Scientist: The binder covers a patch of strands, loops and a short helix, where exposed hydrophobic side chains lie among positive charges. The target is a cold shock CspA family protein from Actinomycetota.

Target sequence: MLRGTVTEFDEAKGLGTVTSDDGAPFLFHVIEIADGTRTIDVGQPVSFQPLPKFGTLQAGHVAKL

The starting design, a 93-residue minibinder: SKKEKELGEAFQEIEIKYFKLVDDFAKEKNLSDKQTIEIKREASKYIEAKYEEVKNLPNYDIEEIKKNYGEDIFKPEFGSTEDFLKYLLKKIQ

A model of the two together, with the target as the first chain:
């Protein structure tokens, strides 16, 4: 389980970026937001798990902290 | 590799388009937000499986994949996008 902060969110596409505490960016879809909502604020601290997709690592199980 | 990176990017765009198609399907069928999210999660599994299948082909053409596989990626297996989405709806119920 990793920790990071939401640094980008595109509501129209349902995509965002979590930047991990060590500075690495992870793309995520809103379907990965654990509380079942489709929105999240830029600046929100989160925990997440690496999610392999399409040959890269995205953020899965994105939980607001 | 560079070619695999481009394939992954193409499939990411395909998934974004499919999620919009799921949203349209959900509106037409009056599905709940929960059902819509579950269908998207199932669709994502099928799209990832197709990515892995295509990645292992000896000669794939990324431009042809982008052109032909948007809405039609599962047409050979399911007949139409609508039939694929109906199948997924039944699967999550």
């Amino acid at each position: 389980m990793l920790r990071g902060t939401v640094t980008e969110f595109d509501e129209a596409k349902g995509l965002g970026t979590v930047t991990s505490d060590d500075g690495a960016p992870f793309l995520f879809h809103v379907i990965e937001i654990a509380d079942g909502t489709r929105t999240i604020d830029v600046g929100q601290p989160v925990s997440f798990q690496p999610l392999p997709k399409f040959g890269t690592l995205q953020a899965g199980h994105v939980a607001k902290l | 590799s560079k070619k695999e990176k481009e394939l992954g990017e193409a499939f990411q765009e395909i998934e974004i388009k499919y999620f919009k198609l799921v949203d349209d399907f959900a509106k037409e069928k009056n599905l709940s937000d929960k059902q819509t999210i579950e269908i998207k999660r199932e669709a994502s599994k099928y799209i990832e499986a197709k990515y892995e299948e295509v990645k292992n082909l000896p000669n794939y053409d990324i431009e042809e994949i982008k052109k032909n596989y948007g809405e039609d990626i599962f047409k050979p297996e399911f007949g139409s996008t609508e039939d694929f989405l109906k199948y997924l709806l039944k699967k999550i119920q």

Colleague: The binder meets that patch with helices 1 and 2. All structures and binding effects here are computed, not measured, and may be mistaken.

Scientist: The first round is E15F. The binder's Glu15, in helix 1, forms a salt bridge with target Lys53 and rests against Phe54. Would binding be better or worse?

Colleague: Worse, by prediction. Phe15 cannot be placed reliably, so its contacts are unclear, but losing the charge pair is a plausible cost.

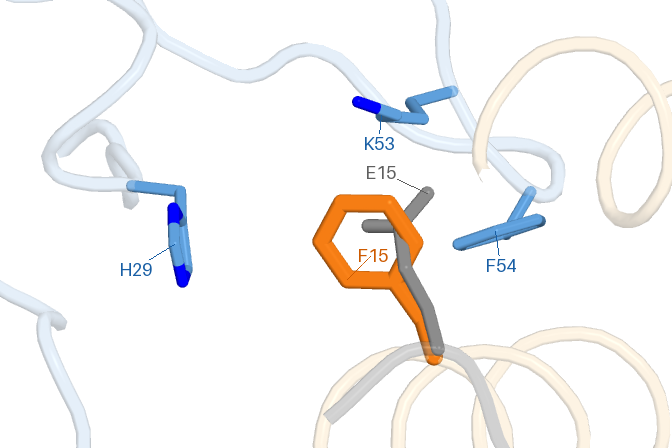
E15F beside target His29, Lys53 and Phe54, with the old side chain gray, the new one orange and target residues blue. The close-ups each come from a single predicted structure, whose polar contacts are dashed; the discussion ignores those that don't recur across predictions.

Scientist: I16L changes a helix 1 residue that touches target Leu15. Is it beneficial, detrimental or neutral?

Colleague: Beneficial in the predictions, so this becomes the incumbent, the best design so far and the base for further substitutions. Leu16 touches the same Leu15; moving the branch point may improve the fit or suit the helix.

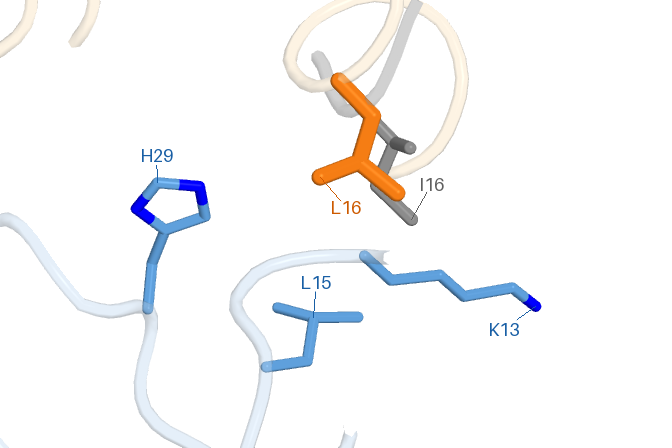
I16L with target Lys13, Leu15 and His29.

Scientist: Binder Lys40, in helix 2, lies against target Ile31. Could K40M boost affinity?

Colleague: Yes, a boost is predicted, and it is kept. Met40 still meets Ile31, while binder Asp23, Asp33 and Ile37 gain contacts with target Arg38, including a salt bridge from Asp23. Methionine probably preserves the packing while removing a positive charge near that arginine.

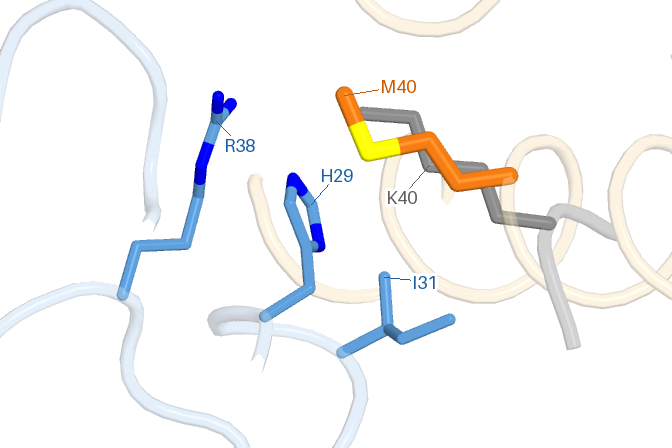
K40M with target His29, Ile31 and Arg38.

Scientist: Binder Glu48, in helix 2, touches target Lys53 and Phe54 and pairs with the lysine's charge. Should I worry that E48W might wreck binding?

Colleague: Binding is predicted to worsen, yes. Trp48 retains only Phe54. Elsewhere, binder Arg41 gains a hydrogen bond to the target's Ile33 backbone, and Asp33 loses its salt bridge to target Arg38. The indole may be too bulky here.

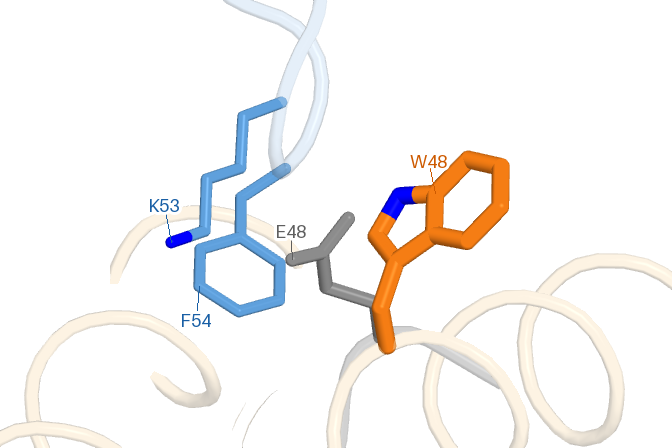
E48W with target Lys53 and Phe54.

Scientist: Does M40G, removing the side chain that covers target Ile31, give the target a stronger partner?

Colleague: No, a weaker one is expected. Gly40 makes no lasting target contact, and binder Asp33 again loses its salt bridge. Glycine likely leaves a gap and may loosen the helix.

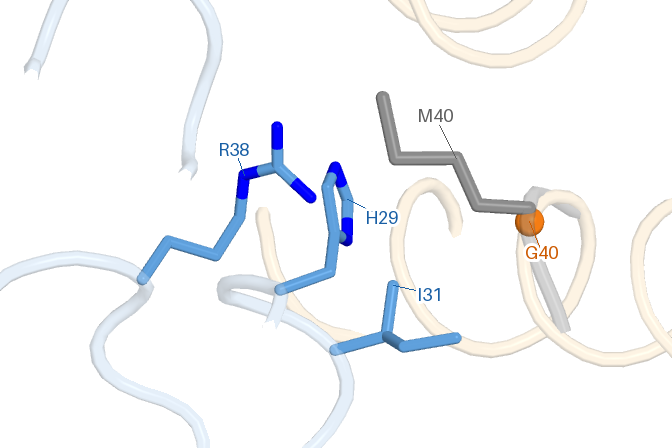
M40G with target His29, Ile31 and Arg38.

Scientist: Binder Gln12, in helix 1, touches target Phe54 and hydrogen-bonds to Gln58. How does Q12V compare with the incumbent?

Colleague: It probably matches it in predicted binding, so Gln12 stays. Val12 only grazes target Leu27, Phe54 and Gln58, suggesting that the hydrogen bond is dispensable.

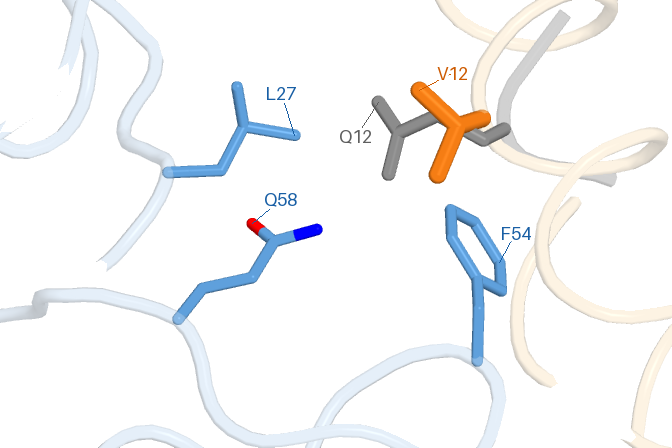
Q12V with target Leu27, Phe54 and Gln58.

Scientist: E48Y replaces the glutamate lying against target Lys53 and Phe54. Better or worse?

Colleague: Worse, as modelled. Tyr48 touches both but cannot form a salt bridge, and binder Asp33 loses its own. As with tryptophan, a large ring may fit poorly.

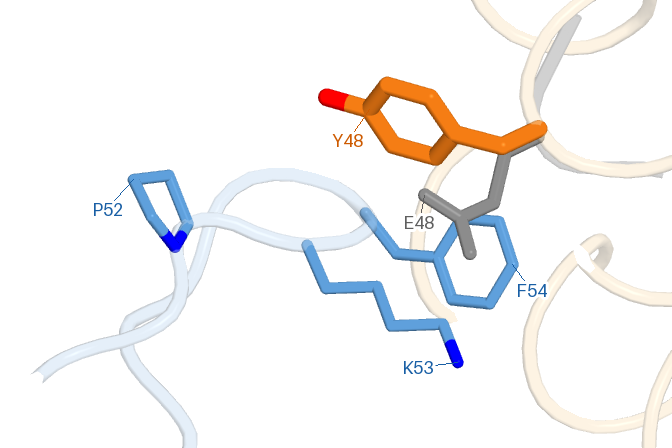
E48Y with target Pro52, Lys53 and Phe54.

Scientist: Binder Ile73, in helix 4, has no persistent contact with the target. Choose a label for I73P: beneficial, detrimental or neutral.

Colleague: Detrimental, by prediction. Pro73 makes no stable contact either, and binder Asp33 loses its salt bridge. Proline lacks the backbone hydrogen that helices rely on, so it may disturb the fold.

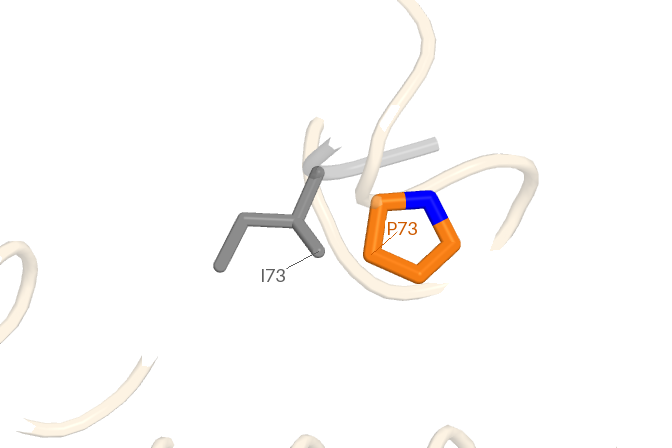
I73P, with no target residue near enough to draw.

Scientist: Could E48V raise affinity, given that Glu48 contacts target Phe54 and pairs with Lys53?

Colleague: Yes, predicted binding improves, and Val48 joins the incumbent. It touches both residues, and binder Arg41 gains the hydrogen bond to target Ile33. A compact hydrophobic group seems to suit this spot better than a charge. The Asp33 salt bridge disappears here too, so its loss alone hardly explains the earlier setbacks.

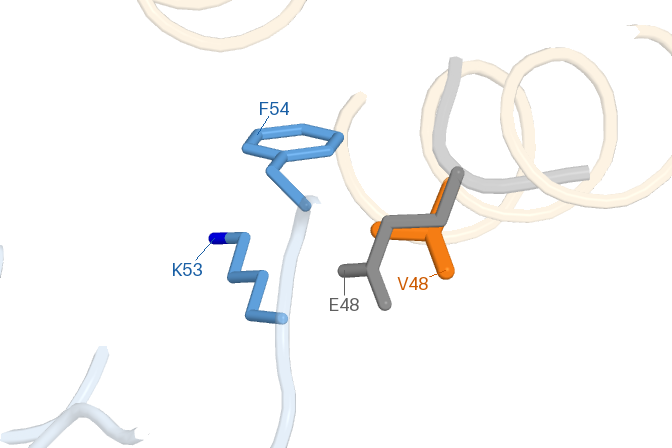
E48V with target Lys53 and Phe54.

Scientist: Binder Thr36, in helix 2, just brushes target Arg38. Is T36Y cause for worry?

Colleague: Yes, binding is predicted to worsen greatly. Tyr36 lies against Arg38 and binder Asp33 regains its salt bridge, but binder Phe19 loses target Ile31, and Arg41 loses its bond to target Ile33. The ring may shift how the helices sit.

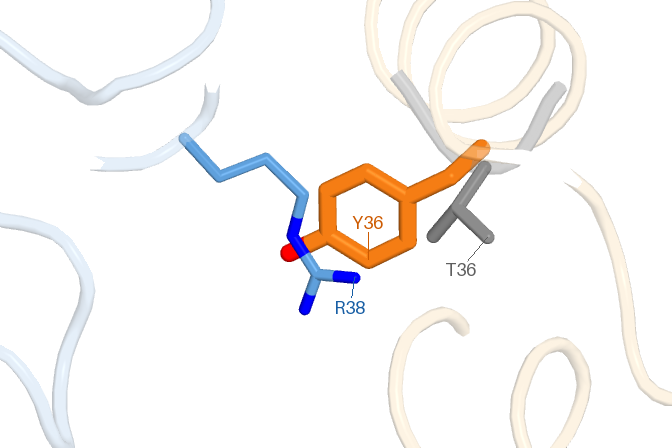
T36Y with target Arg38.

Scientist: Next door, binder Ile37 contacts target Val30, Ile31 and Arg38. Does I37Y make a stronger partner?

Colleague: No, a weaker one in the predictions. Tyr37 keeps those contacts, adds target Gly36 and hydrogen-bonds to the backbone of target Thr37. However, binder Arg41 loses its packing against target Ile31 and its bond to Ile33, which may outweigh the gains.

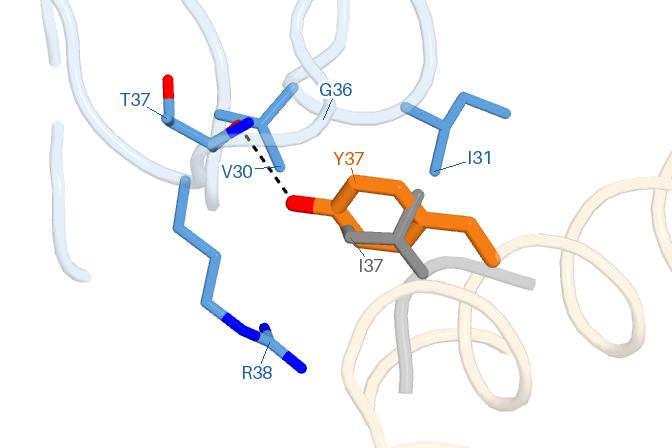
I37Y with target Val30, Ile31, Gly36, Thr37 and Arg38.

Scientist: Evaluate M40Q against the incumbent, whose methionine rests on target Ile31.

Colleague: It is expected to underperform. Gln40 keeps that contact and hydrogen-bonds to target Arg38, while binder Arg41 loses its bond to Ile33. A polar amide is probably a poorer cover for isoleucine.

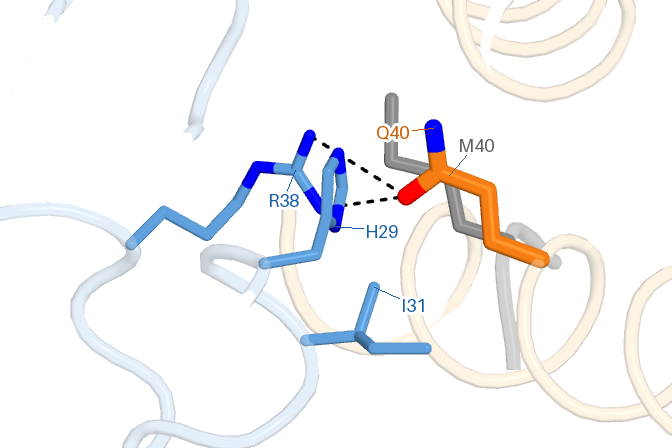
M40Q with target His29, Ile31 and Arg38.

Scientist: Binder Val48 sits against target Lys53 and Phe54. Would binding be better or worse after V48F?

Colleague: Far worse, by prediction. Phe48 touches the same residues, so the contacts don't explain it. All three aromatics tried here fare poorly, which suggests limited room.

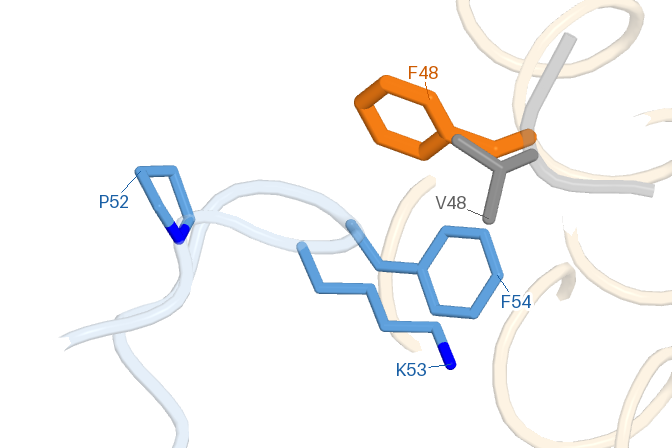
V48F with target Pro52, Lys53 and Phe54.

Scientist: This round, M40K, swaps the methionine on target Ile31 back to lysine. Beneficial, detrimental or neutral?

Colleague: Detrimental, as computed. Lys40 reaches Ile31 but brings its charge close to target Arg38, and binder Ile37 loses contact with Ile31. Repulsion is a likely contributor.

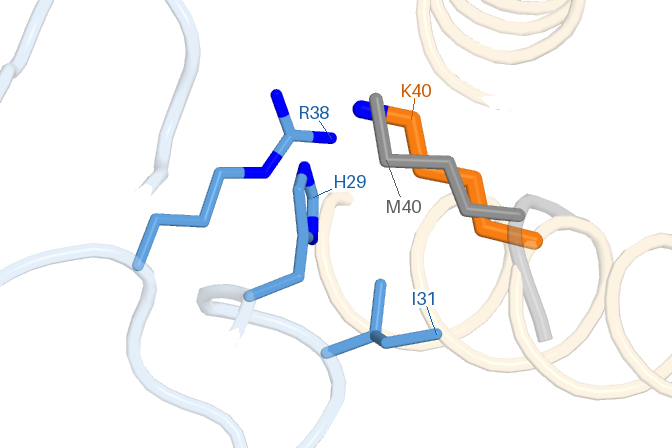
M40K with target His29, Ile31 and Arg38.

Scientist: Could Q12D strengthen binding? The glutamine meets target Phe54 and hydrogen-bonds to Gln58.

Colleague: No, binding is predicted to fall. Asp12 keeps Phe54 but loses the hydrogen bond. Since valine does without that bond, the cost more likely comes from partly burying a charge, or from aspartate's poor fit in helices.

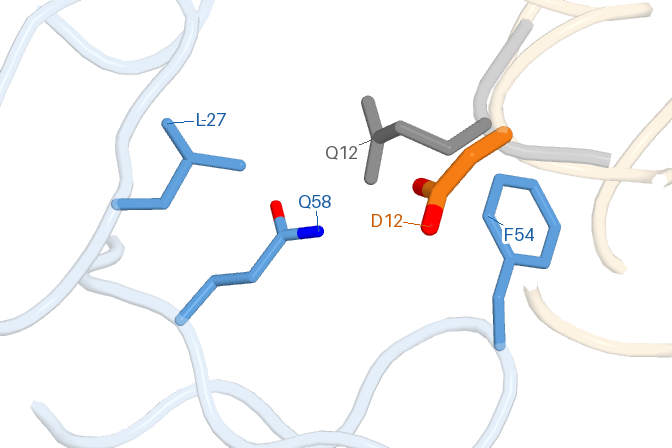
Q12D with target Leu27, Phe54 and Gln58.

Scientist: Binder Leu16 leans on target Leu15. Should L16D worry me?

Colleague: Yes, modelled binding weakens. Asp16 scarcely reaches Leu15, and a short, charged side chain presumably cannot replace the hydrophobic contact.

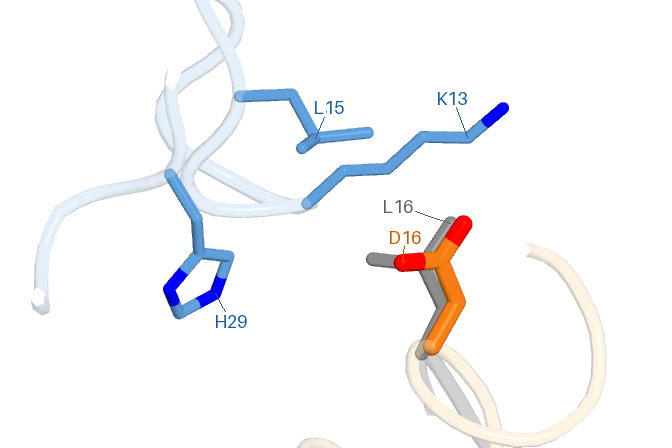
L16D with target Lys13, Leu15 and His29.

Scientist: Binder Tyr51, in helix 2, touches target Phe54 and hydrogen-bonds to the Gly55 backbone. Does Y51F give the target a stronger partner?

Colleague: No, an equivalent one is predicted, so Tyr51 stays. Phe51 contacts both residues without the hydrogen bond, suggesting that the ring matters more than the hydroxyl.

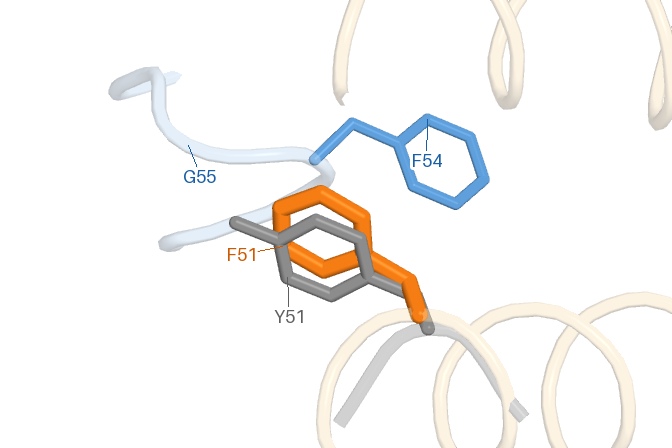
Y51F with target Phe54 and Gly55.

Scientist: Which design comes out best overall?

Colleague: The one carrying I16L/K40M/E48V. It is predicted to bind far better than the starting design, and its interface is modelled with confidence.

Its sequence: SKKEKELGEAFQEIELKYFKLVDDFAKEKNLSDKQTIEIMREASKYIVAKYEEVKNLPNYDIEEIKKNYGEDIFKPEFGSTEDFLKYLLKKIQ

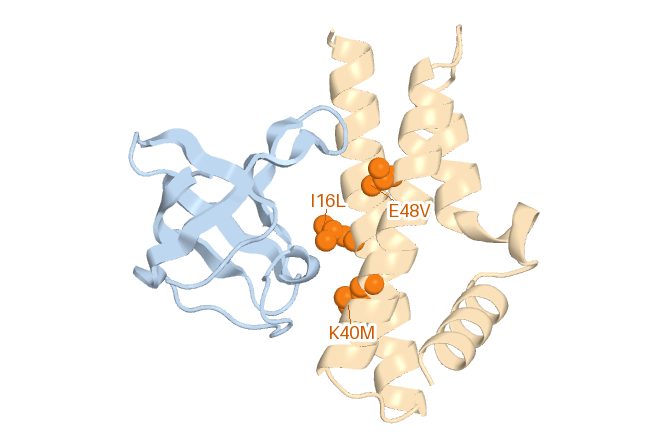
The whole final complex, with the target pale blue, the binder pale orange and the I16L/K40M/E48V side chains as orange spheres.

Scientist: What does this target want from a binder?

Colleague: The predictions favor well-fitted hydrophobic cover in three places. Target Leu15 prefers leucine at binder position 16. Target Ile31 is covered by binder Phe19, Ile37 and Met40, with methionine doing better than lysine, glutamine or glycine. Target Phe54 is surrounded by binder Phe11, Ile47, a compact valine at 48 and an aromatic ring at 51, with either glutamine or valine tolerated at 12.

Around those patches, the favored design keeps polar partners: binder Glu15 and Ser44 for target Lys53, binder Asp23 for target Arg38, and binder Arg41 for the target backbone at Ile31 and Ile33.

In the binder, the predictions argue against aromatics at 48, tyrosine at 36 or 37, phenylalanine at 15, aspartate at 12 or 16, a positive charge at 40 and proline at 73. Added contacts appear to be a poor trade when they cost neighboring residues theirs.